# Reading an antibody interface with YaaL

The starting design is an antibody Fv that sits against the helices of YaaL, a protein from Salisediminibacterium. Every structure and binding effect described here is a computational prediction, with nothing measured.

Target sequence: MFSRKGKMRREKDAELIALLDRFKRQADEQDARIHQSVNASPEIERQSKLARAKYYFLLREARHRRTRFQ

Starting design: VH: EVQLVESGGGLVKPGGSLRLSCAASGFTFSDEWMNWVRQAPGKGLEWVGRIGSKSSNYPTDYAAPVKGRFTISRDDSKNTLYLQMNSLKSEDTAVYYCTTEILNLSSPEFREYWGQGTLVTVSS VL: QSVLTQPPSVSGAPGQRVTISCTGSSSNIGGDVVFYWYQQLPGTAPKLIIYGDDVRPSGVPDRFSASKSGPSASLAITGLQAEDEADYYCQSFDLSSPDNEVFGTGTKVTVL

Modelled complex:
């Protein structure tokens, strides 16, 4: 039962968690950038929204991961 | 404007069966994953299970205490989620909620919606 | 089966800060667990107030905050108000565990 497939799944799950953490940090950094700006440009606001959207998408995918791949 | 409304709760004897429904409105139901969560009277929350979206080809997963006894299904043409409960036990007595998380990538915005719940009582 | 332990109750006077701990009891302690927090007002369904460890959904006051440290998560409520009197639940999911989503045991917050 504890096959090479199970080990490979655990390795992919660890990669997903690391990516989730990275996207969260990027979103938080962009939020801080907006907070520190006197007049945030449209490009800075777009980058902040994009970083947060990527994080939200990945968070939802991570939550569904186990069900999808059982 | 998103709404989830559970129904079908009631009194049932141990060993019996019951089917719960969750009527959804205000969003594209087929796009979203749906969950069941329960709460025994005076107790905490317990996740029951989940069914995926149409694009995910409807995968299901269940909490250990209900696996093999409960079946989650959905009818996207009726915007309705179902929970078929068989071999009911006294510890299944709870208010049952349906829930969904909705992500708007444009805003972006992440929200989670819950119905009002429906009470299931398993008693002899 | 995983258990997330919370204190059964905490209390504070209006304007004070209270914190609620949430700790895994066994096999799901680690950095690959994501925490959510819920508020349940009397007679109502739970409401999500924190997701992704420390992010507030739109409309949740900034006096609610959360953090994670190792195997534990914490919810803080500052400027405590009467309407904060409710039950609070943490929830986690763990990609590396056979268990699915786990709710904490719940904490009743009382405003004195």
């Amino acid at each position: 039962m504890f096959s090479r497939k199970g080990k490979m799944r655990r390795e992919k799950d660890a990669e997903l968690i690391a990516l989730l953490d990275r996207f969260k940090r990027q979103a938080d950094e962009q939020d801080a950038r907006i907070h520190q700006s006197v007049n945030a440009s449209p490009e800075i606001e777009r980058q902040s929204k994009l970083a947060r959207a990527k994080y939200y998408f990945l968070l939802r995918e991570a939550r569904h991961r186990r069900t999808r791949f059982q | 404007e998103v709404q989830l409304v559970e129904s079908g709760g009631g009194l049932v004897k141990p060993g019996g069966s019951l089917r719960l429904s969750c009527a959804a409105s205000g969003f594209t139901f087929s796009d979203e994953w749906m969950n069941w969560v329960r709460q025994a009277p005076g107790k905490g929350l317990e996740w029951v299970g989940r069914i995926g979206s149409k694009s995910s080809n409807y995968p299901t997963d269940y909490a250990a205490p209900v696996k093999g006894r409960f079946t989650i299904s959905r009818d996207d043409s009726k915007n309705t989620l179902y929970l078929q409960m068989n071999s009911l036990k006294s510890e299944d007595t709870a208010v049952y909620y349906c829930t969904t998380e909705i992500l708007n990538l444009s805003s972006p915005e992440f929200r989670e919606y819950w119905g009002q719940g429906t009470l299931v009582t398993v008693s002899s | 089966q995983s258990v997330l332990t919370q204190p059964p109750s905490v209390s504070g006077a209006p304007g004070q800060r209270v914190t609620i701990s949430c700790t895994g009891s066994s096999s799901n302690i680690g950095g690959d667990v994501v925490f959510y927090w819920y508020q349940q007002l009397p007679g109502t369904a739970p409401k999500l107030i924190i997701y992704g460890d420390d992010v507030r959904p739109s409309g949740v006051p900034d006096r609610f905050s959360a953090s994670k440290s190792g195997p534990s998560a914490s919810l803080a409520i500052t400027g405590l108000q009467a309407e904060d009197e409710a039950d609070y639940y943490c929830q986690s999911f763990d990609l590396s565990s056979p268990d699915n989503e786990v709710f904490g045991t719940g904490t009743k917050v009382t405003v004195l």

Numbering runs sequentially along each chain, without an antibody numbering scheme. Binder residues are always marked heavy or light, and unmarked residues belong to the target.

The heavy chain's third loop lies across A53, Y56, F57 and R60, while heavy W33 meets H64, T67 and R68. The light chain's third loop reaches L16, I17, L59 and A62. Glutamates from both chains pair with R63. Each round is compared with the parent sequence, the best design up to that point.

## Round 1: heavy S56R and light G52R

Heavy S56 grazes R68, and light G52 lies just within reach of K24, Y55 and L59. True or false: changing both to arginine alters predicted binding very little.

False; predicted binding deteriorates sharply, and the parent sequence stays. The variant has no reliable pose, so contacts cannot explain the loss. Crowding or repulsion from this basic surface is plausible, but neither substitution can be singled out.

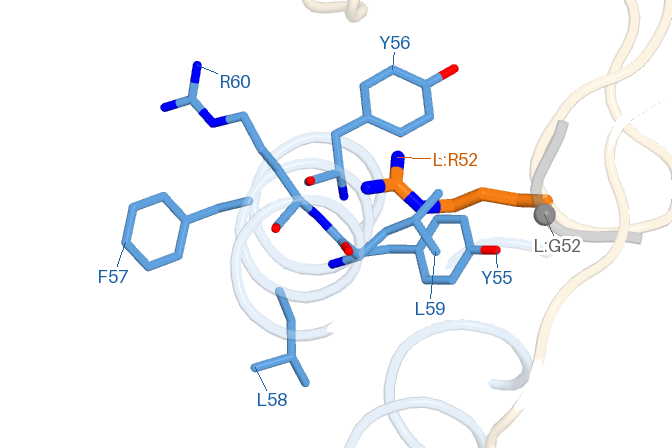
Light G52R, overlaid on the parent's pose near target residues Y55 to R60, with the old side chain gray, the new one orange and the target blue. In every panel, a dashed line is a polar contact in that particular model; the text counts only contacts that most of the models share.

## Round 2: heavy W33E

Heavy W33 rests against H64, T67 and R68. How does glutamate here change predicted binding?

It erodes predicted binding severely and is dropped. No dependable pose emerges. Although an acid might seem suited to R68, the site probably needs tryptophan's broad ring more than a complementary charge.

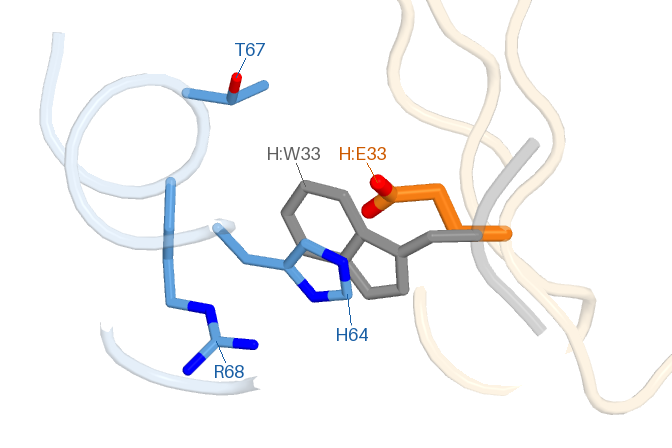
Heavy W33E, overlaid on the parent's pose beside H64, T67 and R68.

## Round 3: heavy S56Y and light P98Q

Heavy S56 only brushes R68, and light P98 makes a backbone hydrogen bond to R66. Should this pair be prioritized when choosing binders to make?

Yes; predicted binding rises, and both substitutions enter the parent sequence. Heavy Y56 lies against R68 and hydrogen-bonds to E61, while light Q98 keeps the backbone bond. Tyrosine's longer reach is a plausible source of the gain, though the pair's effects are not separated.

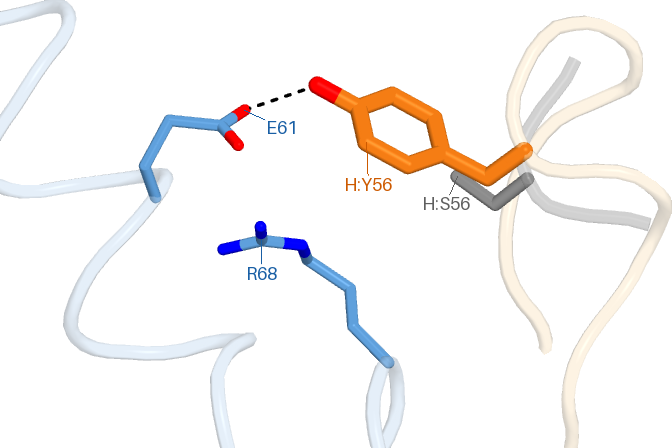
Heavy S56Y with target residues E61 and R68.

## Round 4: heavy R50F and light V55M

Heavy R50 contacts H64 and T67 and hydrogen-bonds to the backbone of R63, despite sharing that residue's charge. Light V55 skims R52 and Y56. What happens to predicted affinity with both substitutions?

Predicted affinity falls steeply, and the pair is discarded. Light M55 settles against R52 and Y56, but heavy F50 hardly reaches T67. The pose shifts, and heavy D61 loses its salt bridge to R66. Removing arginine's hydrogen bonding may be responsible, although methionine could contribute.

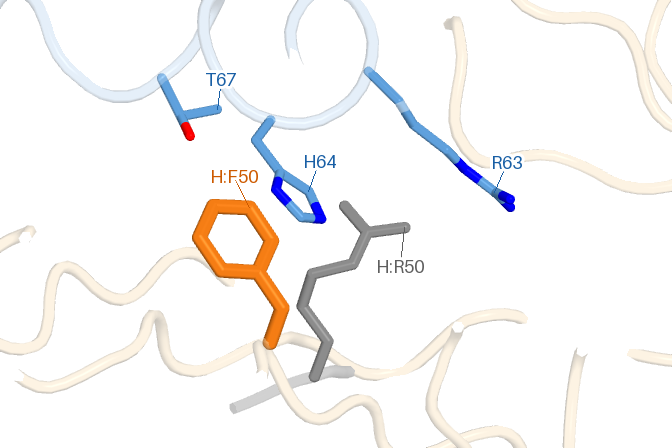
Heavy R50F with R63, H64 and T67.

## Round 5: light D32G

Light D32 presses against I17. In which direction does glycine push predicted binding?

Upward, and light G32 joins the parent sequence. Glycine scarcely touches I17, while heavy L105 gains contact with F57. Aspartate is costly to shield from water, so removing it from a nonpolar neighbor may outweigh the contact given up.

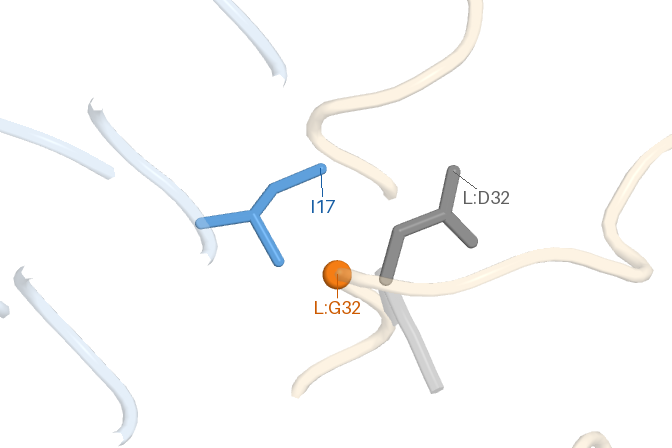
Light D32G beside I17.

## Round 6: heavy E109Y and light S96F

Heavy E109 makes glancing contact with Y56, as light S96 does with I17. What consequence do two aromatic replacements have for predicted binding?

Predicted binding becomes much weaker, so neither is kept. Light F96 meets D13 and I17, but heavy Y109 finds no lasting partner. Heavy W33 and heavy R50 lose packing with T67, and heavy Y56 with R68. Added bulk may unsettle those contacts, and losing an acid may also matter against this basic target.

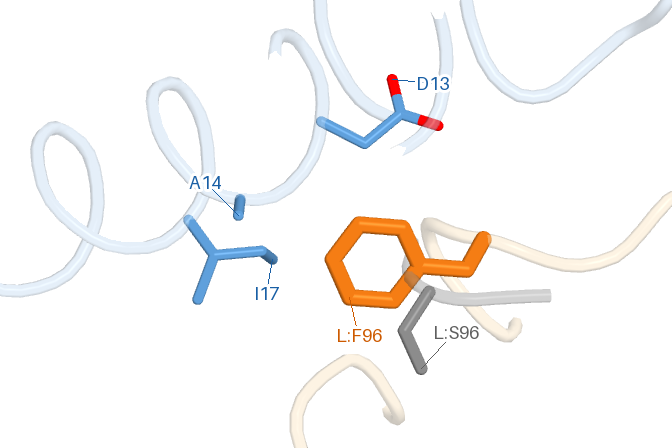
Light S96F with D13, A14 and I17.

## Round 7: light L95S

Light L95 nestles among L16, I17 and A62. True or false: serine here leaves predicted binding nearly unchanged.

False; predicted binding deteriorates, and leucine stays. Light S95 touches D13 and makes a backbone hydrogen bond to R9, but leaves the nonpolar patch. Heavy R50 also loses T67. The new polar contact apparently cannot replace hydrophobic packing.

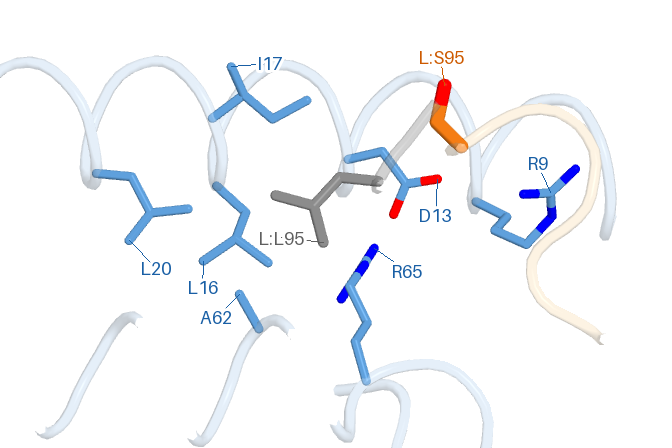
Light L95S with R9, D13, L16, I17, L20, A62 and R65.

## Round 8: light V55I

Light V55 sits at the fringe of K24, R52 and Y56. How does isoleucine change predicted binding?

It leaves predicted binding about as it is, and valine remains. Light I55 leans against Y55, but a little extra contact at this edge seems to count for little.

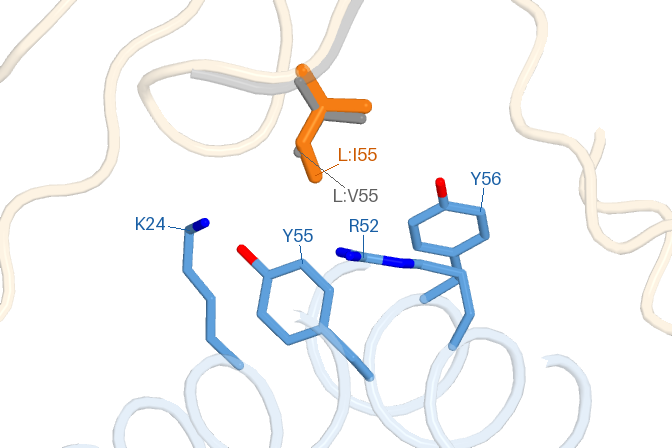
Light V55I with K24, R52, Y55 and Y56.

## Round 9: light G32K

Light G32 has only faint contact with I17. Does lysine here deserve priority?

No; predicted binding falls, and glycine stays. Light K32 runs along I17 and L20 and forms a salt bridge with D21. However, heavy W33 loses T67 and R68, and heavy R50 loses its hydrogen bond to T67. Since glycine outperforms both aspartate and lysine, this position may favor having no charge or bulk to accommodate.

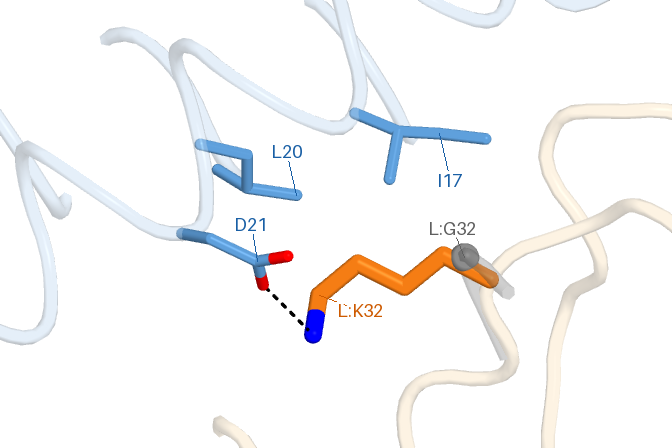
Light G32K with I17, L20 and D21.

## Round 10: heavy L103I and light F93G

Heavy L103 lies against Y56, F57 and R60, and light F93 covers L59, A62 and R63. How does predicted affinity respond to the pair?

Predicted affinity drops a long way, and both are set aside. Heavy I103 keeps Y56 and R60 but loses F57, while light G93 makes no sustained contact. Deleting a central ring is the likelier cause, though the change in branching is not tested alone.

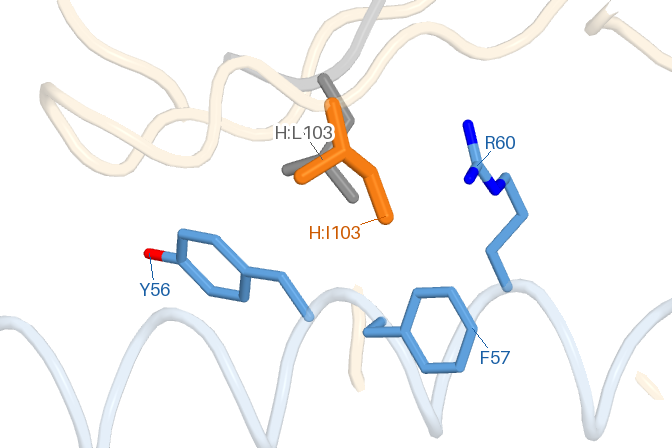
Heavy L103I with Y56, F57 and R60.

## Round 11: light Y51F and light L95I

Light Y51, a framework residue, touches and hydrogen-bonds to Y56. Light L95 contacts L16, I17 and A62. Which way do these substitutions push predicted binding?

Upward, and both pass into the parent sequence. Light F51 gives up the hydrogen bond but contacts Y56 and L59. Light I95 keeps leucine's partners and adds D13, and light G52 gains a backbone hydrogen bond to Y55. A closer nonpolar fit at either site could explain the improvement.

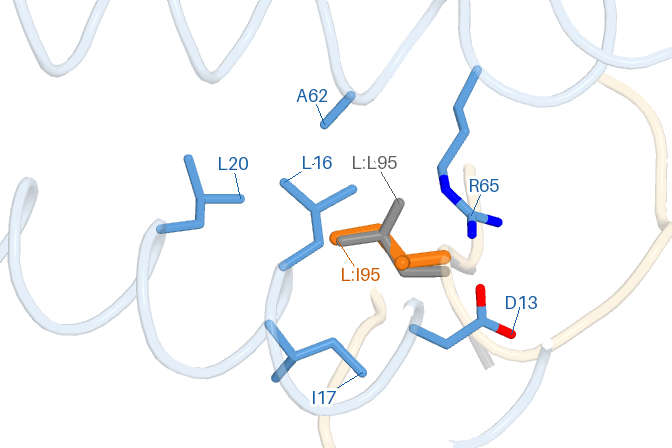
Light L95I with D13, L16, I17, L20, A62 and R65.

## Round 12: heavy S107Y

Heavy S107 just brushes K49. What does tyrosine do to predicted binding?

Very little; predicted binding is essentially unchanged, and serine is retained. Heavy Y107 also only brushes K49, so the ring probably remains mostly in solvent.

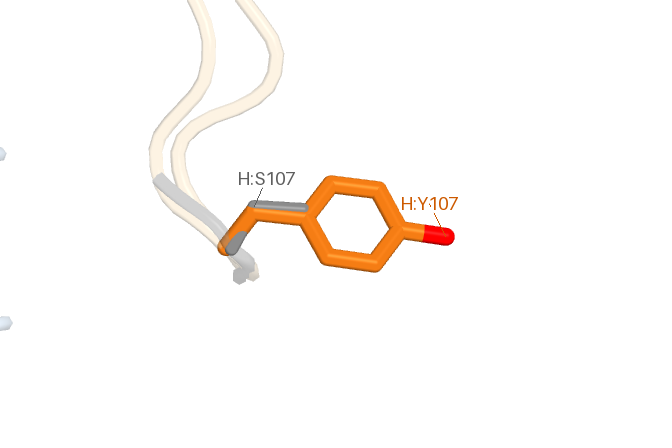
Heavy S107Y, with no target residue near enough to be drawn.

## Round 13: light G52F

Light G52 hydrogen-bonds to Y55 through its backbone. True or false: phenylalanine makes little difference to predicted binding.

False; predicted binding deteriorates greatly, and glycine stays. Light F52 contacts Y56 and L59, but the backbone bond disappears, as does heavy E101's packing against R63. The site probably lacks room for a large side chain, which would also fit round 1.

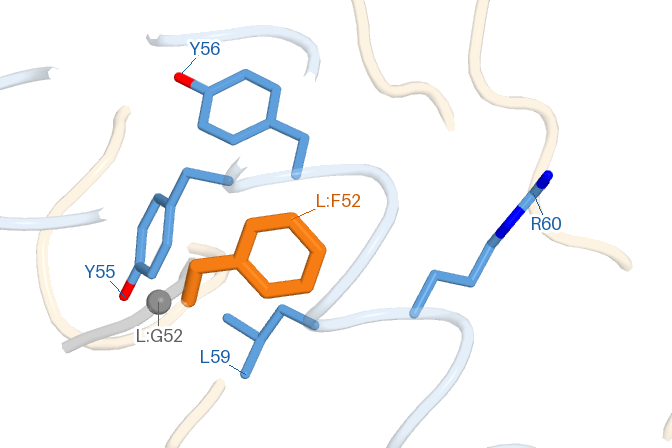
Light G52F with Y55, Y56, L59 and R60.

## Round 14: light F51W and light Q91E

Light F51 rests on Y56 and L59, and light Q91 hydrogen-bonds to R63. How does this pair change predicted binding?

It erodes predicted binding heavily and is not carried forward. Light W51 keeps the same partners, and light E91 forms a salt bridge with R63. Meanwhile, heavy D61 loses its salt bridge to R66, and heavy E101 its packing against R63. The larger ring may crowd the interface, or another acid may be excessive where several already surround R63.

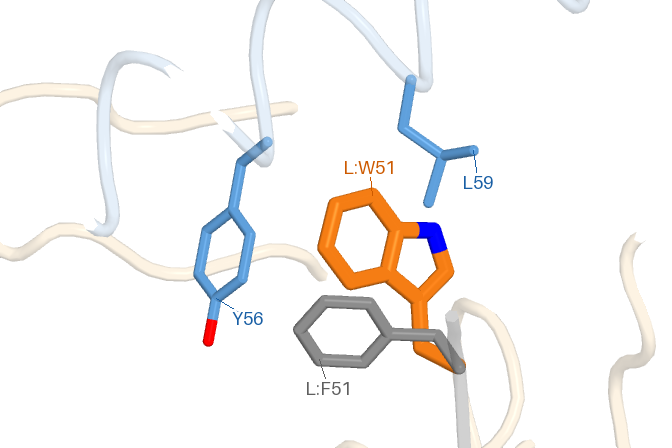
Light F51W with Y56 and L59.

## Round 15: light I95R

Light I95 fits against D13, L16, I17 and A62. Should arginine here be prioritized?

No; predicted binding falls, and isoleucine remains. Light R95 leaves that patch for T67, while heavy W33 and heavy P59 lose T67 and light Q98 loses its bond to R66. As with serine, a polar side chain appears ill suited to this largely hydrophobic site.

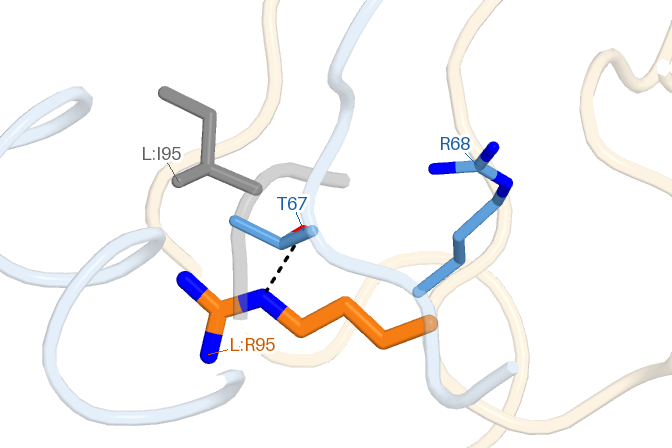
Light I95R near T67 and R68, with the parent binder overlaid on the new pose.

## The best design

The best design comes from round 11 and carries heavy S56Y with light D32G, Y51F, L95I and P98Q. Its predicted binding is far better than the starting design's, and its interface is modelled with confidence.

Final design: VH: EVQLVESGGGLVKPGGSLRLSCAASGFTFSDEWMNWVRQAPGKGLEWVGRIGSKSYNYPTDYAAPVKGRFTISRDDSKNTLYLQMNSLKSEDTAVYYCTTEILNLSSPEFREYWGQGTLVTVSS VL: QSVLTQPPSVSGAPGQRVTISCTGSSSNIGGGVVFYWYQQLPGTAPKLIIFGDDVRPSGVPDRFSASKSGPSASLAITGLQAEDEADYYCQSFDISSQDNEVFGTGTKVTVL

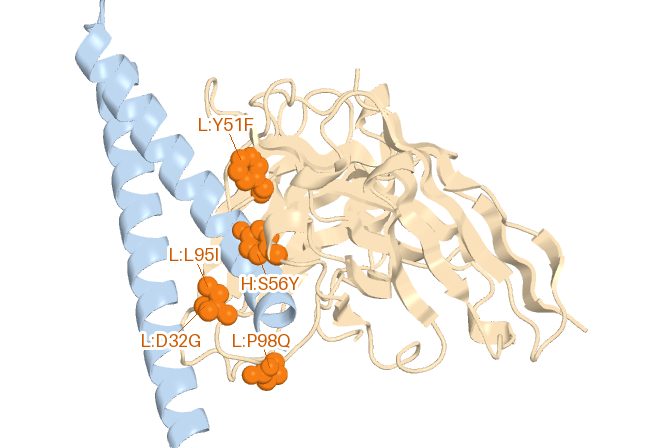
The final complex, with the target pale blue, the binder pale orange and side chains that differ from the start as orange spheres.

## What YaaL wants from a binder

The predictions favor tryptophan at heavy 33 against H64, T67 and R68, and a branched hydrophobic residue at light 95 against L16, I17 and A62. They also favor glycine at light 32 and light 52.

Paired substitutions give less certain support for tyrosine at heavy 56, arginine at heavy 50, leucine at heavy 103, phenylalanine at light 51 and light 93, and glutamine at light 91. The final model also retains salt bridges from heavy E32 to R60, heavy D61 to R66, and heavy E101, heavy E112 and light E101 to R63, though none is tested directly.

The predictions argue against polar side chains at light 95, charge at light 32 and bulk at light 52. Modest enlargement at light 55 or a ring at heavy 107 offers little. Several variants gain a salt bridge or new packing yet fare worse while losing contacts around R63 to R68, so the predictions favor additions that leave that region's contacts intact.